# Minibinder variants against a Vigna replication factor A C-terminal domain-containing protein

Target, Vigna replication factor A C-terminal domain-containing protein: MAEGSRRRVMCTILSVDHTDMFYRVCTVCERTLPNPSSTCHSSNPPSKRLFRILMSVATDTEVFTAVCFDRVARLLFGCSADEFFNFAKLHPFSGITLNEIMEGEMFTMSLSKSKNANAQHVRIASAVPLSSSFEPAINVLKQCYQTPHASQS

Starting minibinder: SEIEEIVEIILEIIEKNTGDPETAVEQVEDVVEEVSSEDDLLEIIREVIKKSSKSQRAFVVQVLFSIL

In silico complex, binder last:
């Protein structure tokens, strides 16, 4: 595979767009569902959320916006999109706190450019924390809010 | 804490040397030279980035990543 569509950079996250973090897919085939009431297969539940998150990222020479999709976001956050959504329903300022948690965290990222001329943002293909003490964001959030698990037990 | 004191010193160095990355790097290197733990250094860098003003963040990252 040629190197032409990917590069590796040392970077930090400056902000996470916590106002538009999800999209819906069919639970069975994961096809994107364009309307809130759309379904693809008869299933229970008929849809689930996946992460799609815009992040402001800085290297030593540039600042840019990158998109983080579900696979990498699950690693960074330590939870699924539906789990995060349900947590945020219980804790209304979770998005602001998430942004504060991620701000300044440092990574070696692999960035992928789409061949599609309409794609506006490079994609985060991987993100490896520089710090050995990095914790997935949901763990830090739970500490901030004395977690729903603690209150349920 | 010692880390918090180092963070504040670095923030002041950044403010005083805006637009002069070479001088900023030299002064920051002097401050962090006694920091022996890589994890402590990364924590200092993260805290400086978080506490820096939005207008200075690119300059801060330029300076701090130069010492890594």
């Amino acid at each position: 595979m040629a190197e032409g569509s990917r590069r590796r950079v040392m970077c930090t996250i400056l902000s996470v767009d916590h106002t538009d973090m999800f999209y819906r897919v069919c639970t069975v085939c994961e096809r994107t569902l364009p309307n809130p009431s759309s379904t693809c297969h008869s299933s229970n539940p008929p849809s689930k959320r996946l992460f799609r998150i815009l992040m402001s990222v800085a290297t030593d020479t540039e600042v840019f916006t990158a998109v983080c999709f579900d696979r990498v976001a699950r690693l960074l956050f330590g939870c699924s999109a539906d789990e995060f959504f349900n947590f945020a329903k219980l804790h209304p300022f979770s998005g602001i706190t998430l942004n504060e948690i991620m701000e300044g965290e440092m990574f070696t990222m692999s960035l992928s450019k789409s061949k599609n001329a309409n794609a506006q943002h490079v994609r985060i293909a991987s993100a490896v924390p520089l710090s050995s003490s990095f914790e997935p964001a949901i763990n830090v959030l739970k500490q901030c809010y004395q977690t729903p698990h603690a209150s349920q037990s | 804490s010692e880390i918090e004191e180092i963070v504040e010193i670095i923030l002041e160095i950044i403010e005083k040397n805006t637009g002069d990355p070479e001088t900023a790097v030299e002064q920051v290197e002097d401050v962090v030279e006694e920091v022996s733990s890589e994890d402590d250094l990364l924590e200092i860098i993260r805290e400086v980035i978080k506490k820096s003003s939005k207008s200075q963040r690119a300059f801060v990252v330029q300076v701090l990543f130069s010492i890594l």

Binding was never measured; all structures and outcomes here are computed predictions.

## E38R, D39N, Q62K

With E38R, D39N and Q62K, predicted binding was improved over the starting design, and this variant became the template, the base for further substitutions. Binder Asn39 hydrogen-bonded to target Ser132 as aspartate had, position 38 still lacked a steady contact, and position 62 still only grazed target Asp60. These contacts did not explain the gain, though a more positive binder may suit the acidic residues at this site.

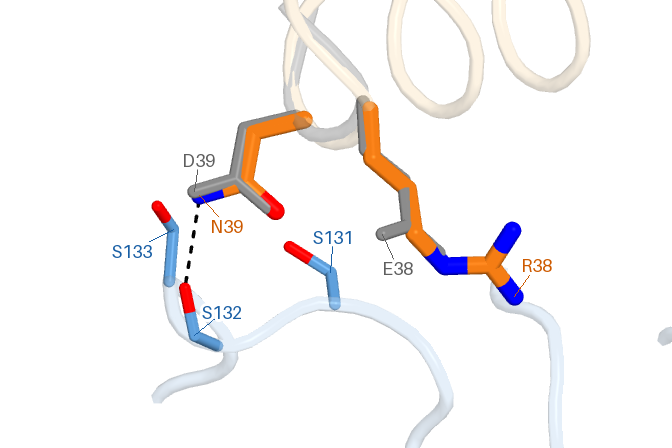
D39N and E38R with target Ser131, Ser132 and Ser133; close-ups show old side chains in gray, new ones in orange and target residues in blue. Each close-up shows one of several predicted models, with close polar atoms joined by dashes; some don't hold up in repeat predictions, and the text doesn't count them.

## L42A, R46F, F65L

The variant carrying L42A, R46F and F65L ranked far lower and could not be placed reliably on the target. In the template, Leu42 and Phe65 both lay against target Met106, while Arg46 formed a salt bridge with target Glu105. Shrinking two hydrophobic side chains and removing the charge could each have contributed.

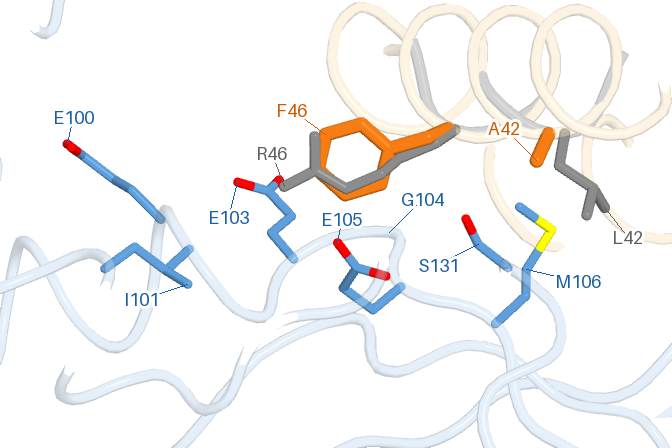
R46F and L42A, overlaid on the template's pose, with target Glu103, Glu105, Met106 and Ser131.

## R46Q

R46Q was predicted to be harmless, and the template was retained. Binder Gln46 lost the hydrogen bond to the target's Ile101 backbone but kept the one to the Glu103 backbone, and replaced the Glu105 salt bridge with a hydrogen bond. A long, neutral hydrogen-bond donor apparently sufficed here.

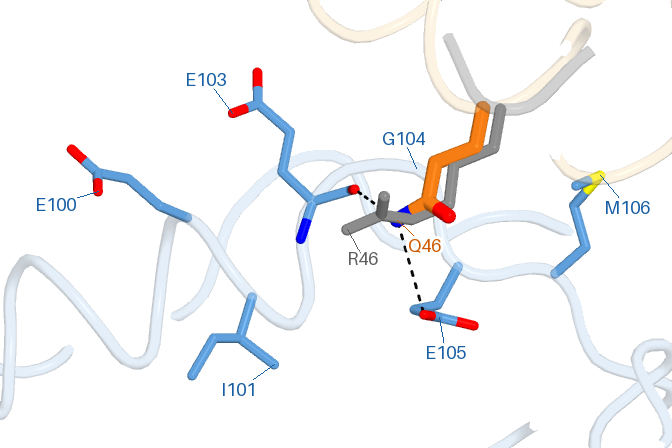
R46Q with target Ile101, Glu103, Gly104 and Glu105.

## R46Y, R57Y, F65V

Together, R46Y, R57Y and F65V were predicted to be very harmful, leaving the binding pose uncertain. They removed the binder's arginine salt bridges to target Glu105 and Glu103, along with the ring that covered target Met10, Cys11 and Thr12. The separate effects could not be resolved.

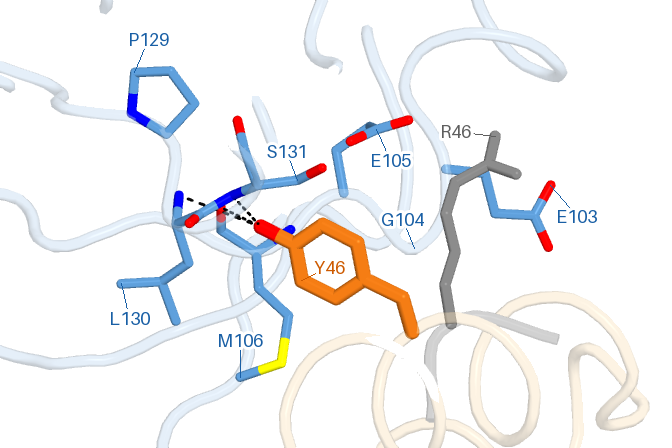
R46Y with target Glu103, Gly104, Glu105 and Met106.

## L42I, R57E, F65I

Predicted binding was greatly reduced by L42I, R57E and F65I. Binder Ile42 kept leucine's partners, but Glu57, while touching target Leu14, put a negative charge near target Glu103, formerly a salt-bridge partner. Binder Ile65 no longer reached target Cys11 or Thr12. Repulsion and poorer packing were both plausible causes.

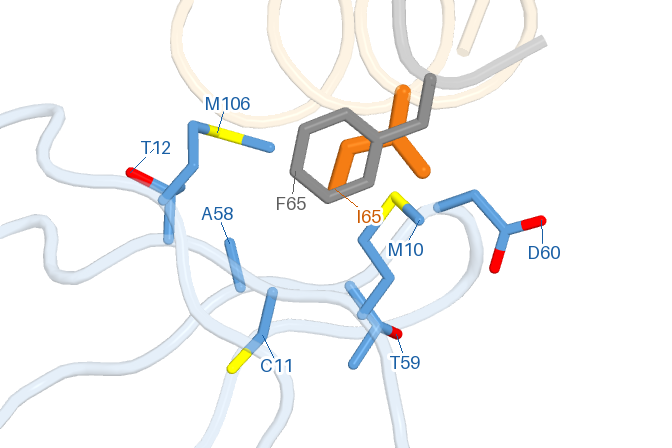
F65I with target Met10, Cys11, Thr12 and Met106.

## E8R, R57N, A58K

The E8R, R57N and A58K variant ranked level with the template and was not adopted. Binder Asn57 gave up the salt bridge to target Glu103 and rested against target Leu14, Lys58 leaned on target Val63, and Arg8 stayed out of contact. The salt bridge seemed dispensable, unless the other substitutions compensated.

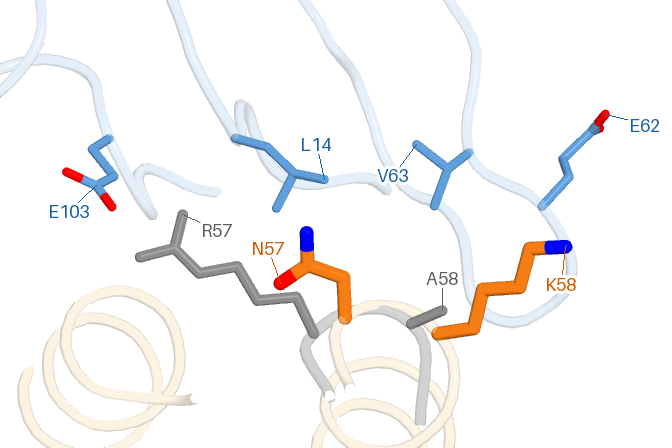
R57N and A58K with target Leu14, Glu62, Val63 and Glu103.

## L42D

L42D alone ranked far lower, and no dependable pose emerged. Binder Leu42 had nestled against target Met106, Leu130 and Ser131. Aspartate is shorter, and burying its charge on this largely hydrophobic patch would probably cost favorable contacts with water.

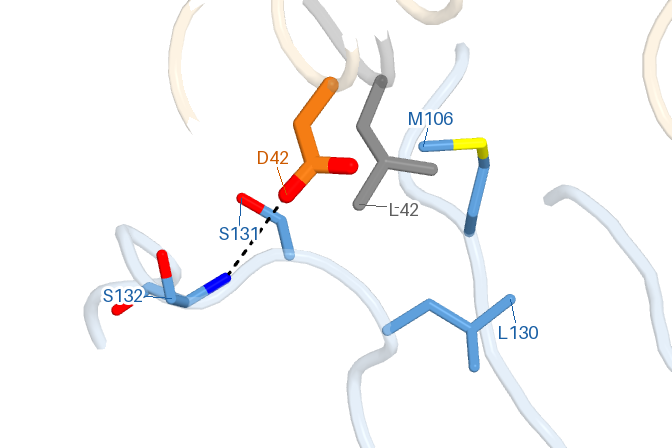
L42D with target Met106, Leu130 and Ser131.

## V61A

For V61A, predicted binding was sharply reduced. Binder Val61 had sat against target Thr12 and Ala58, which alanine only brushed. Elsewhere, binder Arg46 lost its hydrogen bonds to the target's Ile101 and Glu103 backbones, although other residues gained contacts. Valine's bulk probably helped seat the whole binder.

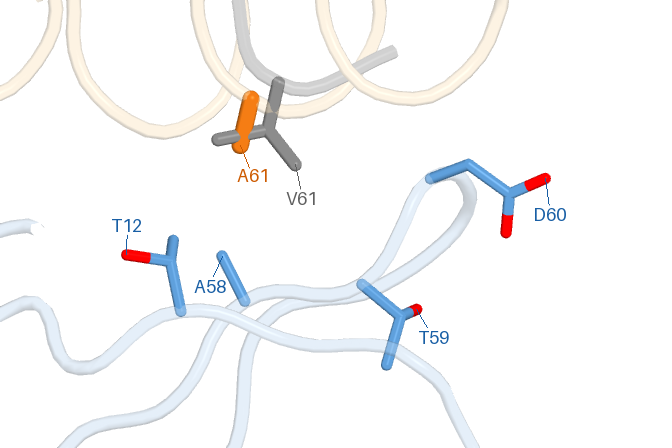
V61A with target Thr12, Ala58, Thr59 and Asp60.

## R57P

R57P was predicted to be helpful and entered the template. Binder Pro57 settled against target Leu14 and Val63, while binder Lys54 took over the salt bridge to target Glu103. Binder Val61 traded target Thr12 and Ala58 for Asp60, which binder Lys62 also contacted, and binder Phe65 left target Thr12. Proline's compact, nonpolar ring probably suited the leucine and valine, and its rigidity is often tolerated near the start of a helix, as here in helix 4.

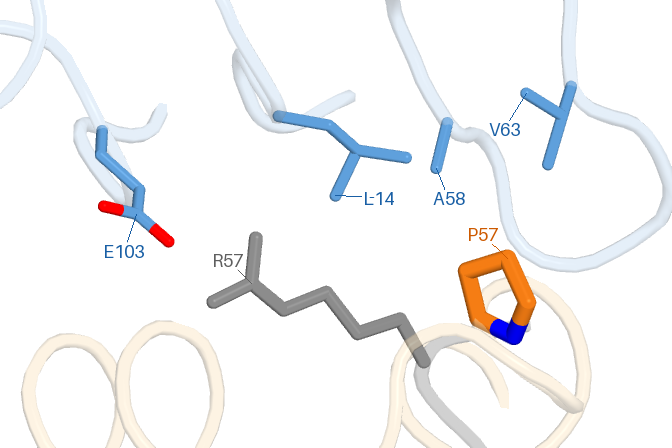
R57P with target Leu14, Val63 and Glu103.

## R46K, Q56H, A58K

R46K, Q56H and A58K left predicted binding essentially unchanged and were not kept. Binder Lys46 preserved the salt bridge to target Glu105 and the hydrogen bond to the Ile101 backbone, losing those to the Glu100 and Glu103 backbones. Binder Lys58 extended to target Glu62, and His56 had no steady partner. Arginine's fuller bonding network appeared unnecessary.

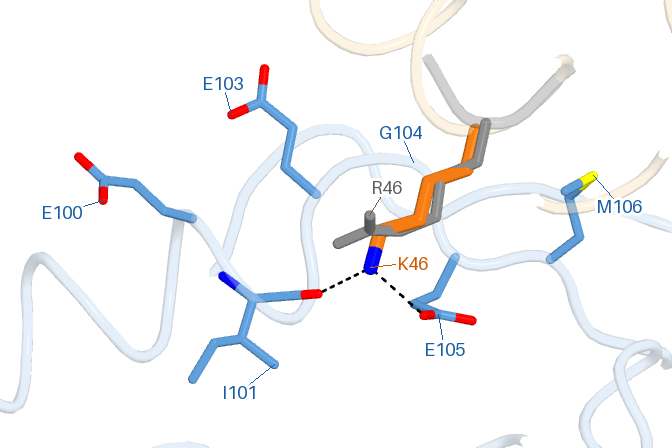
R46K with target Glu100, Ile101, Glu103 and Glu105.

## P57E, A58N, F65L

Combining P57E, A58N and F65L gave a variant that ranked far lower. Binder Glu57 lost target Val63 and brought like charge close to target Glu103, and Asn58 lost target Thr61. Binder Leu65 kept target Met106 but exchanged Met10 and Cys11 for Thr59 and Asp60. Glutamate at 57 again accompanied a smaller residue at 65, so neither could be blamed alone.

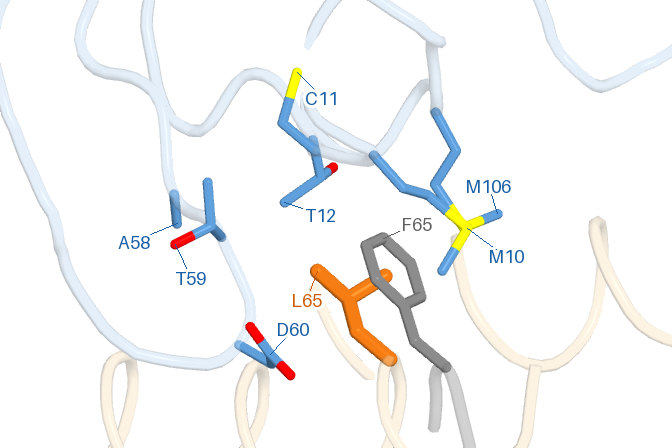
F65L with target Met10, Cys11, Thr59, Asp60 and Met106.

## R38Y, N39H, P57V

The substitutions R38Y, N39H and P57V were predicted to be harmful as a set. Binder Tyr38, like arginine, only skimmed target Leu130, and His39 hydrogen-bonded to target Ser133 instead of Ser132. Binder Val57 touched target Leu14 but not Val63, and binder Lys54 lost its salt bridge to target Glu103. The arrangement that came with proline seemed partly undone.

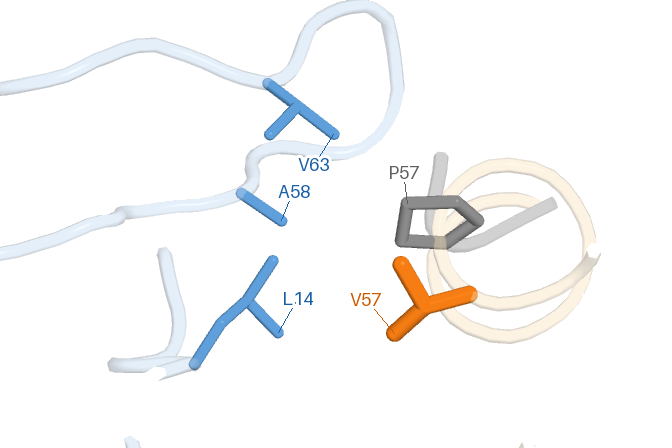
P57V with target Leu14, Ala58 and Val63.

## I45L, R46K, S55E

The variant with I45L, R46K and S55E ranked higher and became the template. Binder Leu45 met target Met106 as isoleucine had, Lys46 kept the salt bridge to target Glu105, and Glu55 made no steady contact. Binder Asn39 gained hydrogen bonds to target Ser131, Ser133 and the Ser132 backbone. Helix 3 may have seated better, but no single substitution could be credited.

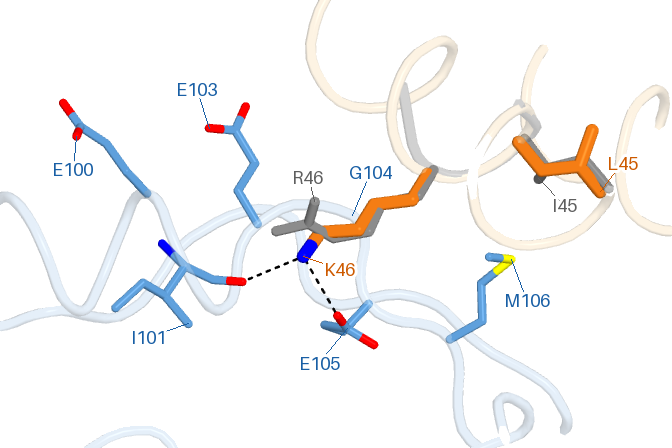
R46K and I45L with target Ile101, Glu105 and Met106.

## L45E

Predicted binding was much reduced with L45E, and the binder's placement became unreliable. Binder Leu45 had lain against target Met106. As with aspartate at 42, a carboxylate probably could not replace a hydrophobic partner for this methionine.

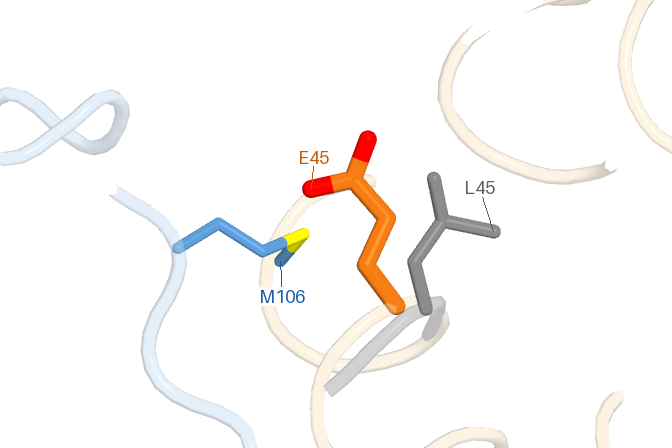
L45E, overlaid on the template's pose, with target Met106.

## N39M, L42F, K50L

With N39M, L42F and K50L, the variant ranked lower. Binder Met39 lost all hydrogen bonds to target Ser131, Ser132 and Ser133. Binder Leu50 still touched target Glu103 but no longer bonded to the Glu100 backbone, while Phe42 kept leucine's partners. The lost polar contacts were a likely cause, though phenylalanine's bulk could have mattered.

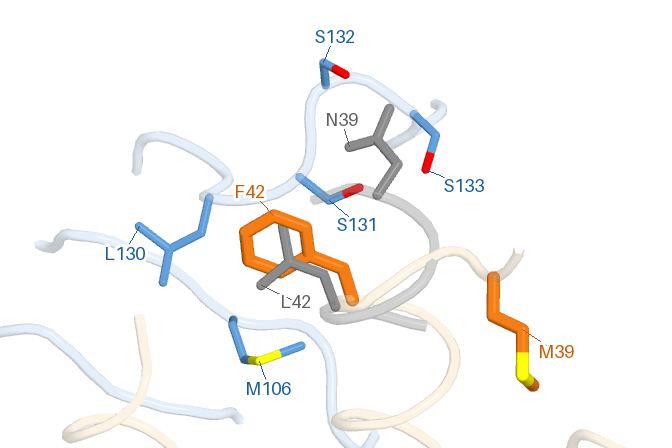
L42F and N39M with target Met106, Leu130, Ser131, Ser132 and Ser133.

## K46I, I49H, F65Y

K46I, I49H and F65Y were predicted to be strongly harmful in combination. Binder Ile46 lost the salt bridge to target Glu105 and the bond to the Ile101 backbone, and binder His49 and Leu42 both lost target Met106. Binder Tyr65 kept phenylalanine's contacts and added hydrogen bonds to target Cys11 and Thr12. These apparently did not offset the losses, though tyrosine's own effect remained unknown.

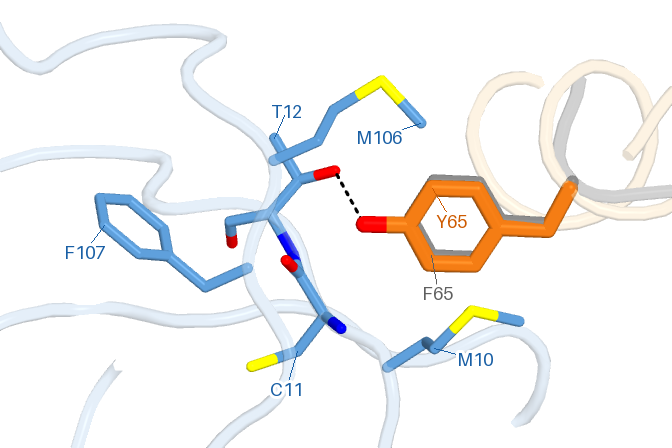
F65Y with target Met10, Cys11, Thr12 and Met106.

## Final design and target preferences

The best design carried E38R, D39N, I45L, R46K, S55E, R57P and Q62K. It ranked far higher than the start and had a confidently predicted interface.

Final sequence: SEIEEIVEIILEIIEKNTGDPETAVEQVEDVVEEVSSRNDLLEILKEVIKKSSKEQPAFVVKVLFSIL

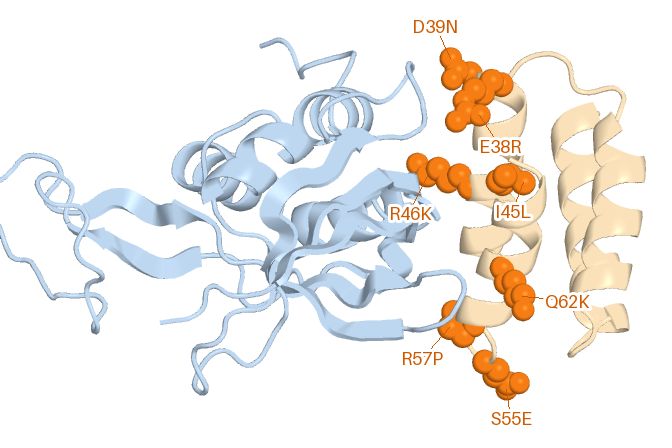
The final complex, with the target in pale blue, the binder in pale orange and substituted side chains as orange spheres.

The predictions favored a hydrophobic center, with binder Leu42, Leu45, Ile49 and Phe65 around target Met106, and Phe65 and Leu68 against target Met10. On helix 4, they favored valine over alanine at 61, and proline at 57 beside target Leu14 and Val63.

At the polar edges, they favored Asn39 for the target's serine loop and a long hydrogen-bond donor at 46 (lysine, arginine or glutamine) for target Glu105. Binder Lys50 and Lys54 served target Glu100 and Glu103.

The clearest predicted liabilities were acidic residues at 42 or 45 and alanine at 61. Glutamate at 57, aromatic or aliphatic residues at 46 and smaller residues at 65 also looked best avoided, though they were tested only in combinations.